Scientist: What is the target, and where does the binder sit on it?

Colleague: It is a BRCT domain-containing protein from Bacillaceae. The binder, a nanobody, is modelled against a largely helical surface and adjoining loops, where acidic and hydrophobic side chains mix.

Scientist: The target sequence is: MTGKFKSLSLKDETFVFTGKLSFLVRKEAIKEVLLRSGKCNDYVTKKTTYVVAGLEDFQNFIKGTKSTKLKKAEKYITNGVKLKIINEQEFLELLEM

The starting nanobody is: QVQLVESGGGLVQPGGSLRLSCVDSRSISSSYFKNWYRQAPGKERELVAALSSKGQTFYADSVKGRFTISRDNAKNTVYLQMRDLKPEDTAVYYCNLYSVRDPGNSPWGQGTQVTVSS

The predicted pose of the binder on its target:
């Protein structure tokens, strides 16, 4: 990653991270979002557009053992909020990496 | 339905090298995320290396500088070259393909055992 902005913009996208990522440390992941004009929050709200789950949290989510962030995200999705729960590979694709 | 077949594992001394292979008979892997995972006994499966659809490589911190993921398009094969192996690399290694446009159609294979003996 050269550190320059790419043509892809994450303007109006708000990210919440849960669990340890496999390839990026948290601060690096936040930096990549901010470089693309996106936002990062510690809490899931109705304005959150993506929850990025690390591998362990994502595997547990599939098995039904959910973190507080993933439970809240799922509740919002059920209530019609346009929010997606994605894994790290999906996050890297959004960064065009 | 379609299974990826891992091979190339074995018993190796610390500091040794192995090259794992993952063959995709469907010839679809060029457009997918190519991933290597590993799982040691009693531990959760972890993602150790990936090759993106755009050709960028990613590595977990624990293997950075020692493992190299690559692909041979002519053979529909994804490789994991492992060097400077350590006892903590002992695990069953699995490959998997992933695409955001087609998420969830690559079931896990049997994996290949890597054992790094003390």
């Amino acid at each position: 990653m050269t550190g320059k902005f790419k043509s892809l913009s994450l303007k109006d996208e708000t990210f919440v991270f849960t669990g340890k990522l496999s390839f990026l440390v948290r601060k690096e992941a936040i930096k990549e979002v901010l470089l693309r004009s996106g936002k990062c929050n510690d809490y899931v709200t109705k304005k959150t557009t993506y929850v990025v789950a690390g591998l362990e949290d994502f595997q547990n989510f599939i098995k039904g053992t959910k973190s507080t962030k993933l439970k809240k995200a799922e509740k919002y999705i059920t209530n019609g909020v346009k929010l997606k729960i994605i894994n790290e590979q999906e996050f890297l694709e959004l960064l065009e990496m | 339905q379609v299974q990826l077949v891992e091979s190339g594992g074995g018993l190796v001394q610390p500091g040794g090298s192995l090259r794992l292979s993952c063959v995709d008979s469907r010839s679809i892997s060029s457009s997918y995320f190519k991933n290597w995972y590993r799982q040691a006994p009693g531990k959760e499966r972890e993602l150790v290396a990936a090759l993106s659809s755009k050709g960028q490589t990613f590595y977990a911190d624990s293997v950075k500088g020692r493992f190299t993921i690559s692909r041979d398009n002519a053979k529909n094969t994804v490789y994991l070259q492992m060097r400077d192996l350590k006892p903590e690399d002992t695990a069953v290694y699995y490959c998997n393909l992933y695409s955001v446009r087609d998420p969830g159609n690559s079931p896990w294979g049997q994996g290949t055992q890597v054992t790094v003996s003390s």

Numbering sequentially along each chain, what holds them together?

Colleague: Every structure and binding outcome here is computed rather than measured. The binder's Leu47, Ala50 and Phe58 gather around target Phe23, and its Phe33 lies against target Gln89, Leu92 and Glu93. Binder Asn35 and Tyr37 hydrogen-bond to that Gln89. This design is our first baseline, meaning the best so far.

Scientist: The first step puts glutamate in place of binder Tyr98, in CDR3. Is weaker binding expected?

Colleague: Yes, far weaker binding is predicted. The tyrosine rests against target Gln89 and Glu90, hydrogen-bonding to the latter, while the variant has no reliable placement. Losing the ring and bringing negative charge near Glu90 may both hurt.

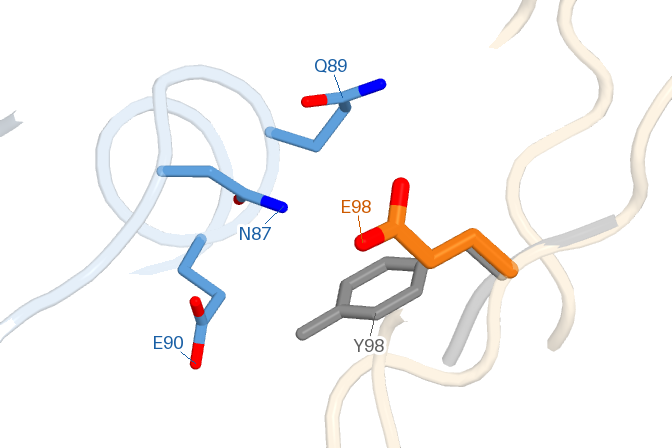
Glutamate (orange) in place of binder Tyr98 (gray), overlaid on the earlier pose, with target Asn87, Gln89 and Glu90 (blue). Only one of the repeated predictions is pictured each time, with dashes for its possible hydrogen bonds; only those that persist from model to model count as bonds in the text.

Scientist: Which way does binding go with arginine in place of Ser53, in CDR2, plus glutamate in place of Tyr98?

Colleague: Upward, by prediction, making this the baseline. Ser53's hydrogen bond to target Glu93 becomes a salt bridge. Glu98 now lies against target Phe58, and binder Val100 gains contact with target Phe58 and Ile86. Since the glutamate alone does badly, arginine appears to make the difference, though it is never tried by itself.

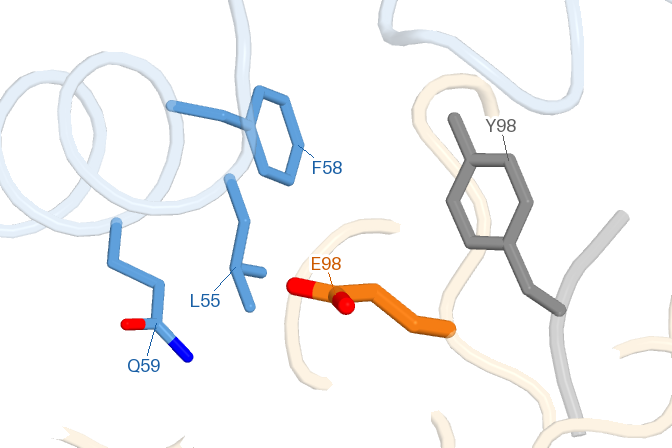
Glutamate in place of Tyr98, with the old binder overlaid on the new pose, beside target Leu55, Phe58 and Gln59.

Scientist: With leucine in place of Tyr59, in CDR2, is the nanobody predicted to bind more or less avidly?

Colleague: Much less avidly, the prediction suggests. Tyr59 only grazes target Phe23, yet the variant finds no convincing fit. That contact hardly explains it; perhaps the ring supports the binder's own structure.

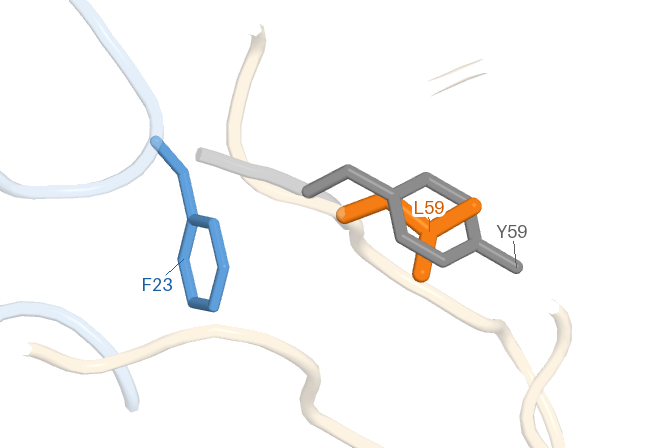
Leucine in place of Tyr59, with target Phe23.

Scientist: How would you classify serine in place of Arg53 with tyrosine in place of the binder's Phe58, both in CDR2?

Colleague: As strongly affinity-reducing in the model, with no dependable pose. The salt bridge to target Glu93 is removed, and a hydroxyl is added to a ring nestled against target Phe23, Leu92 and Met97. The reversion could suffice, since it recreates the first step's pairing of Ser53 and Glu98.

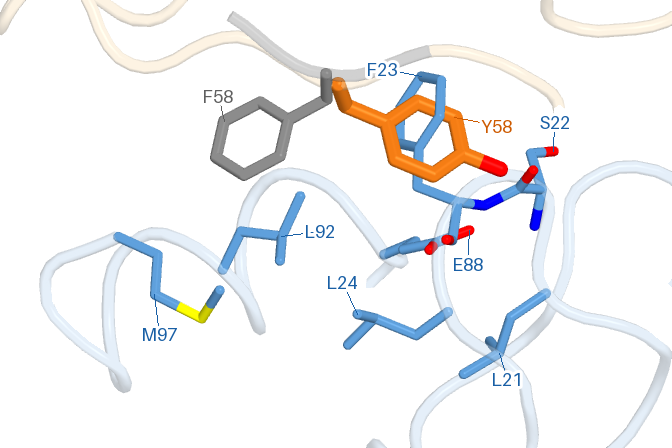
Tyrosine in place of binder Phe58, overlaid on the earlier pose, with target residues including Phe23, Leu92 and Met97.

Scientist: Take isoleucine in place of Asn35, in CDR1, with tyrosine in place of binder Phe58. Does predicted binding fall below the baseline?

Colleague: Yes, it is expected to fall far below, and no clear complex emerges. Isoleucine cannot keep Asn35's hydrogen bond to target Gln89, and tyrosine adds polarity beside target Phe23. Either replacement could be responsible.

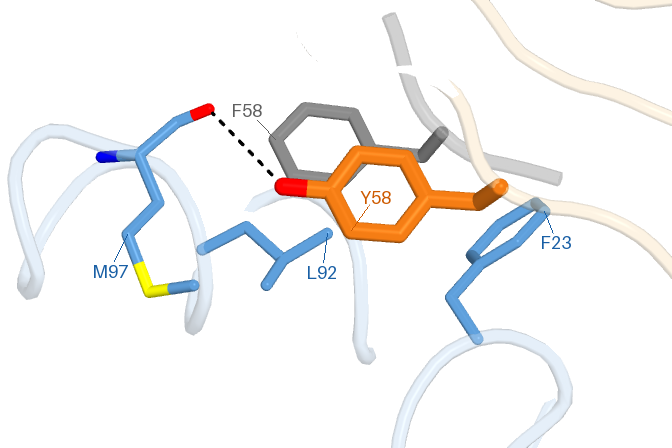
Tyrosine in place of binder Phe58, with target Phe23, Leu92 and Met97.

Scientist: In which direction does leucine in place of Gly104, in CDR3, push binding?

Colleague: Upward in the prediction, so it joins the baseline. Glycine has no lasting contact, whereas leucine reaches target Ile62, a hydrophobic pairing that plausibly explains the gain. Binder Glu98 also leaves target Phe58 to hydrogen-bond with Asn87 and touch Gln89, while binder Val100 lets go of target Phe58 and Ile86.

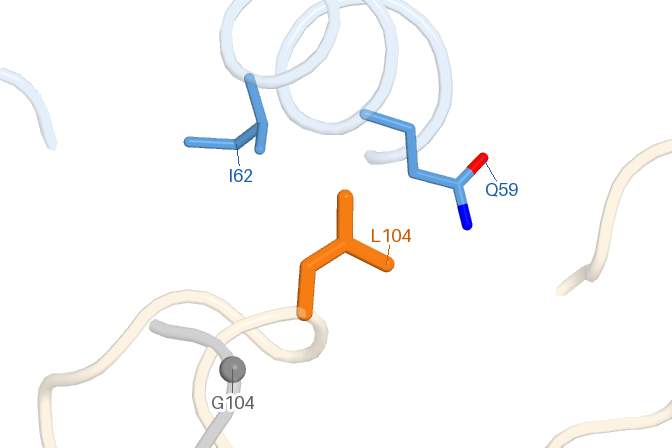
Leucine in place of Gly104, with target Gln59 and Ile62.

Scientist: Is modelled binding more or less avid with isoleucine in place of Ser52, in CDR2?

Colleague: Far less avid, as computed. Serine hydrogen-bonds to the backbone of target Met97, and the variant cannot be placed with confidence. Isoleucine lacks the hydroxyl, and its branched bulk may crowd this spot.

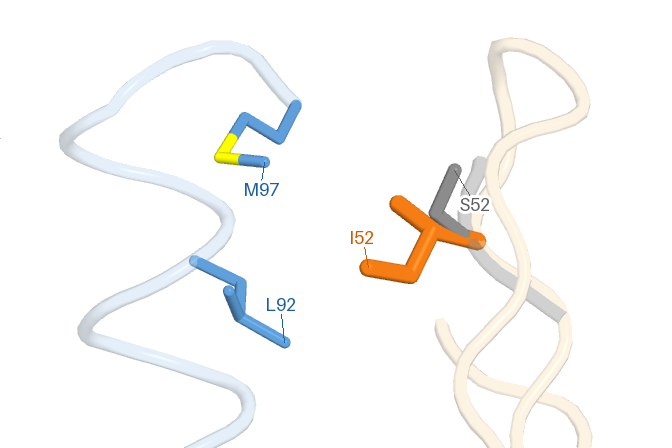
Isoleucine in place of Ser52, overlaid on the earlier pose, with target Leu92 and Met97.

Scientist: Classify tryptophan in place of binder Phe58 together with histidine in place of Leu104.

Colleague: Sharply affinity-reducing, by prediction, with no trustworthy pose. Both old residues make hydrophobic contacts, the phenylalanine with target Phe23, Leu92 and Met97, the leucine with target Ile62. Tryptophan may be too large or histidine too polar; this step cannot separate them.

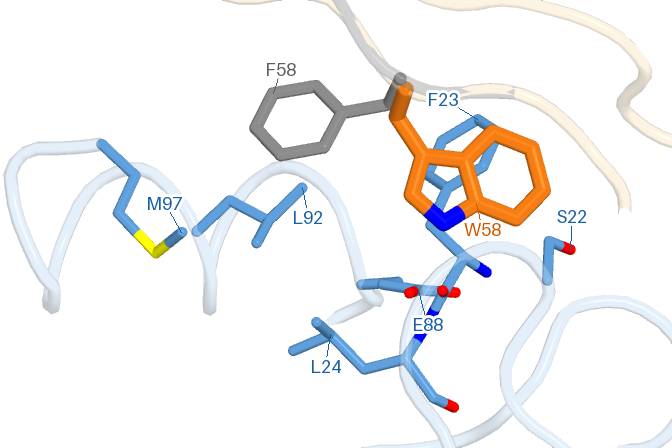
Tryptophan in place of binder Phe58, overlaid on the earlier pose, with target residues including Phe23, Leu92 and Met97.

Scientist: Is tyrosine in place of Leu104 expected to weaken binding?

Colleague: Yes, a large loss is expected. Leucine sits against target Ile62, while the tyrosine variant has no settled position. A rigid ring with a polar tip may suit that nonpolar neighbour poorly.

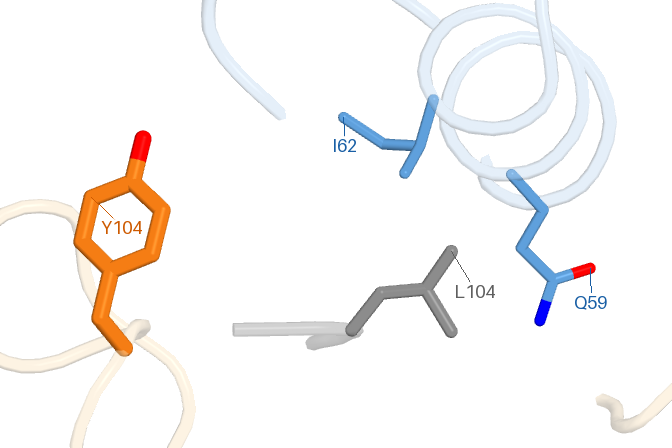
Tyrosine in place of Leu104, overlaid on the earlier pose, with target Gln59 and Ile62.

Scientist: Where do phenylalanine in place of Tyr59 and phenylalanine in place of Leu104 move binding?

Colleague: Predicted binding stays about level, so the baseline stands. Phe59 brushes target Ser22 and Phe23 as tyrosine does. Phe104 meets target Phe61 as well as Ile62, while binder Glu98 stops packing against target Gln89. A ring can evidently fit at 104, which suggests tyrosine's hydroxyl is the trouble there.

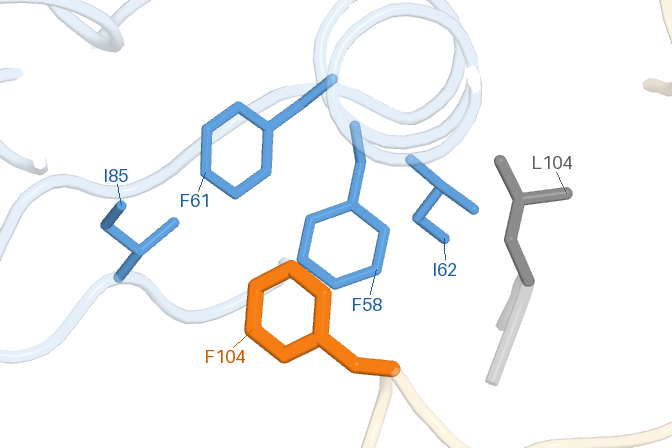
Phenylalanine in place of Leu104, with the old binder overlaid on the new pose, beside target Phe58, Phe61, Ile62 and Ile85.

Scientist: With tryptophan in place of Phe33, in CDR1, is predicted binding more or less avid?

Colleague: More avid, the model indicates, and this becomes the baseline. Tryptophan keeps the contacts with target Gln89, Leu92 and Glu93 and adds a hydrogen bond to Glu93. Its ring NH, which phenylalanine lacks, probably suits this partly hydrophobic, partly acidic surface.

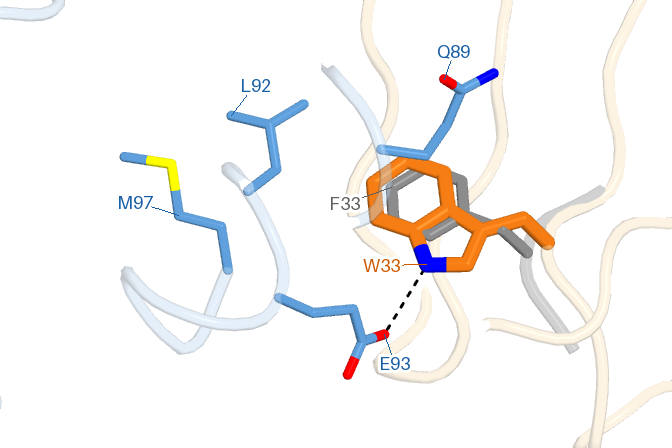
Tryptophan in place of Phe33, with target Gln89, Leu92, Glu93 and Met97.

Scientist: How do you class leucine in place of binder Phe58?

Colleague: It is predicted to be affinity-reducing. Leucine still touches target Phe23 but loses phenylalanine's contacts with Leu92 and Met97, apparently being too small to span the patch.

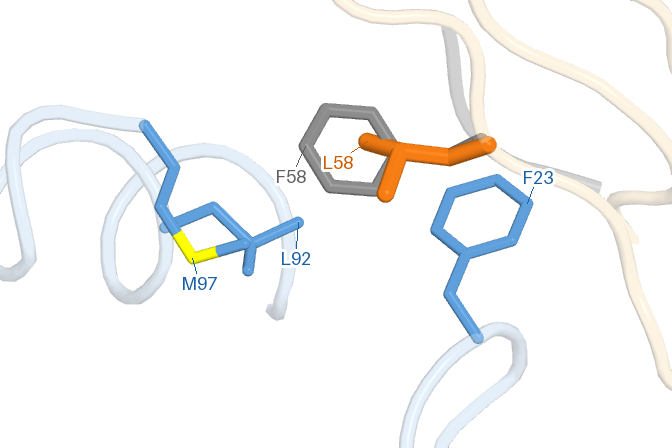
Leucine in place of binder Phe58, with target Phe23, Leu92 and Met97.

Scientist: Is weaker binding expected with serine in place of Trp33 and asparagine in place of Glu98?

Colleague: Yes, far weaker binding is predicted, with no credible bound pose. Serine gives up tryptophan's broad packing and probably cannot reach target Glu93. Asparagine may miss the hydrogen bonds Glu98 now makes to target Asn87 and Gln89, although it removes a like charge near target Glu90. Neither effect is isolated.

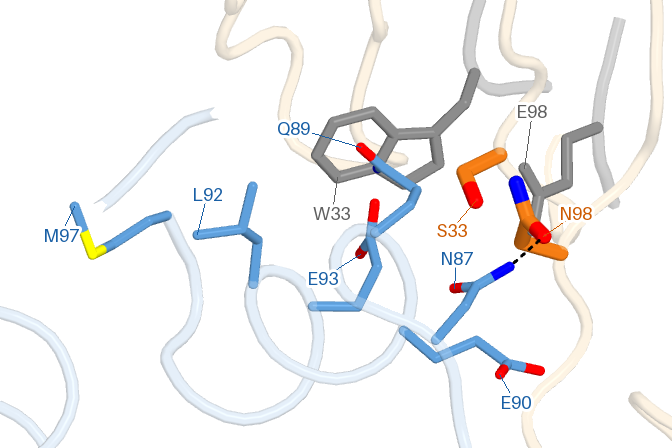
Serine in place of Trp33 and asparagine in place of Glu98, with target residues including Asn87, Gln89 and Glu93.

Scientist: Which way do proline in place of Arg53 and tyrosine in place of binder Phe58 push binding?

Colleague: Downward, as modelled. Proline only skims target Glu93, so the salt bridge is gone. Tyrosine keeps contact with target Phe23 and Leu92 and trades packing on Met97 for a hydrogen bond to its backbone. Tyrosine can thus be accommodated, and the missing bridge is a plausible but unproven cause.

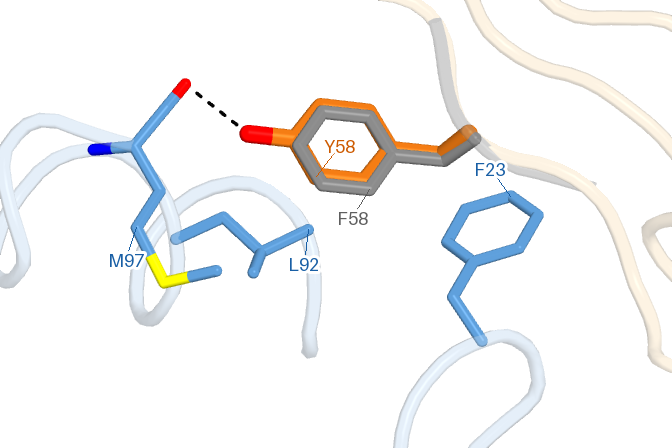
Tyrosine in place of binder Phe58, with target Phe23, Leu92 and Met97.

Scientist: Does arginine in place of Gln56, in CDR2, make predicted binding more or less avid?

Colleague: Apparently neither; computed binding is about the same, and the baseline stays. Arginine lies against target Met97, which glutamine scarcely reaches, but gains no salt bridge.

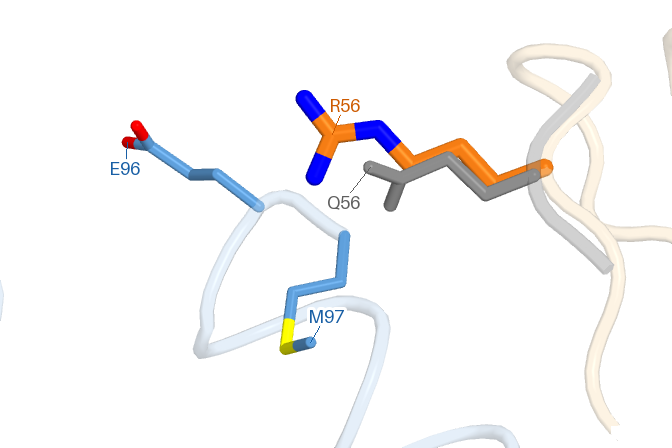
Arginine in place of Gln56, with target Glu96 and Met97.

Scientist: Is aspartate in place of Tyr32, in CDR1, enhancing, reducing or neutral?

Colleague: Strongly affinity-reducing, the prediction says. Neither residue has a persistent target contact, and binder Val100 merely loses touch with target Glu93. The contacts leave so large a drop unexplained; altered loop shape or extra negative charge might contribute.

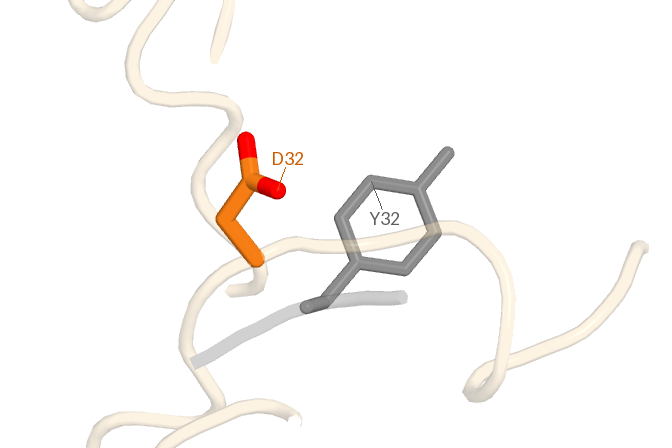
Aspartate in place of Tyr32, with no target residue near enough to draw.

Scientist: Is weaker binding expected with lysine in place of Gln56?

Colleague: No, comparable binding is predicted, and the baseline is kept. Like arginine, lysine makes fuller contact with target Met97, which seems to add little.

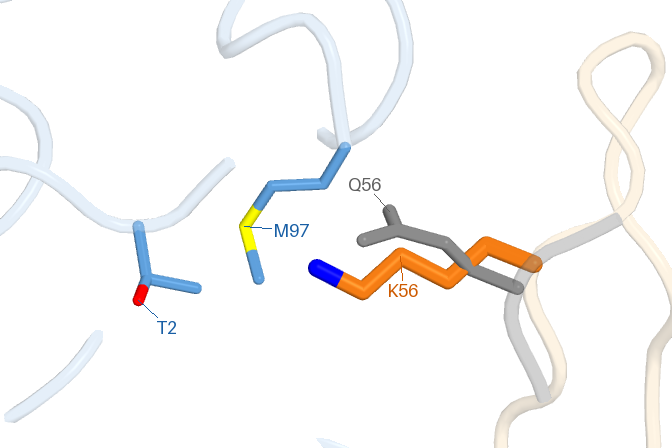
Lysine in place of Gln56, with target Thr2 and Met97.

Scientist: In which direction does tyrosine in place of Asn35 send binding?

Colleague: Steeply downward, by prediction. Asparagine hydrogen-bonds to target Gln89, and the variant has no reliable bound arrangement. Along with the isoleucine variant, this suggests a need for a small polar side chain.

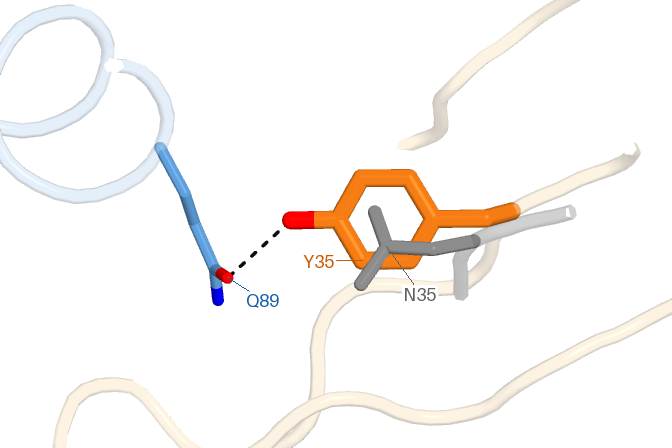
Tyrosine in place of Asn35, with target Gln89.

Scientist: Which design comes out best overall?

Colleague: The one carrying Trp33, Arg53, Glu98 and Leu104. It is predicted to bind far better than the start, with moderate confidence in its interface. Its sequence is: QVQLVESGGGLVQPGGSLRLSCVDSRSISSSYWKNWYRQAPGKERELVAALSRKGQTFYADSVKGRFTISRDNAKNTVYLQMRDLKPEDTAVYYCNLESVRDPLNSPWGQGTQVTVSS

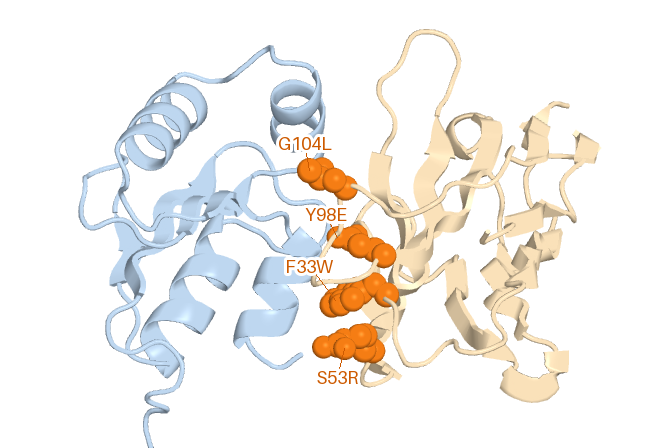
The whole final complex, with the target pale blue, the binder pale orange and side chains that differ from the start as orange spheres.

Scientist: So what does this target want from a binder?

Colleague: The predictions favor partners for target Glu93: a positive charge at binder position 53 and a hydrogen-bonding aromatic at 33. Target Gln89 takes hydrogen bonds from binder Asn35, Tyr37 and Glu98, though that glutamate is favored only alongside Arg53. For the hydrophobic patches, the predictions favor phenylalanine at binder 58, spanning target Phe23, Leu92 and Met97, and leucine or perhaps phenylalanine at 104, against target Ile62.

Within the binder, they argue against bulk at 35 and 52, a smaller side chain at 58, and polar rings at 104. Position 56 accepts arginine or lysine without clear benefit, while Tyr32 and an aromatic ring at 59 seem worth keeping despite little or no target contact.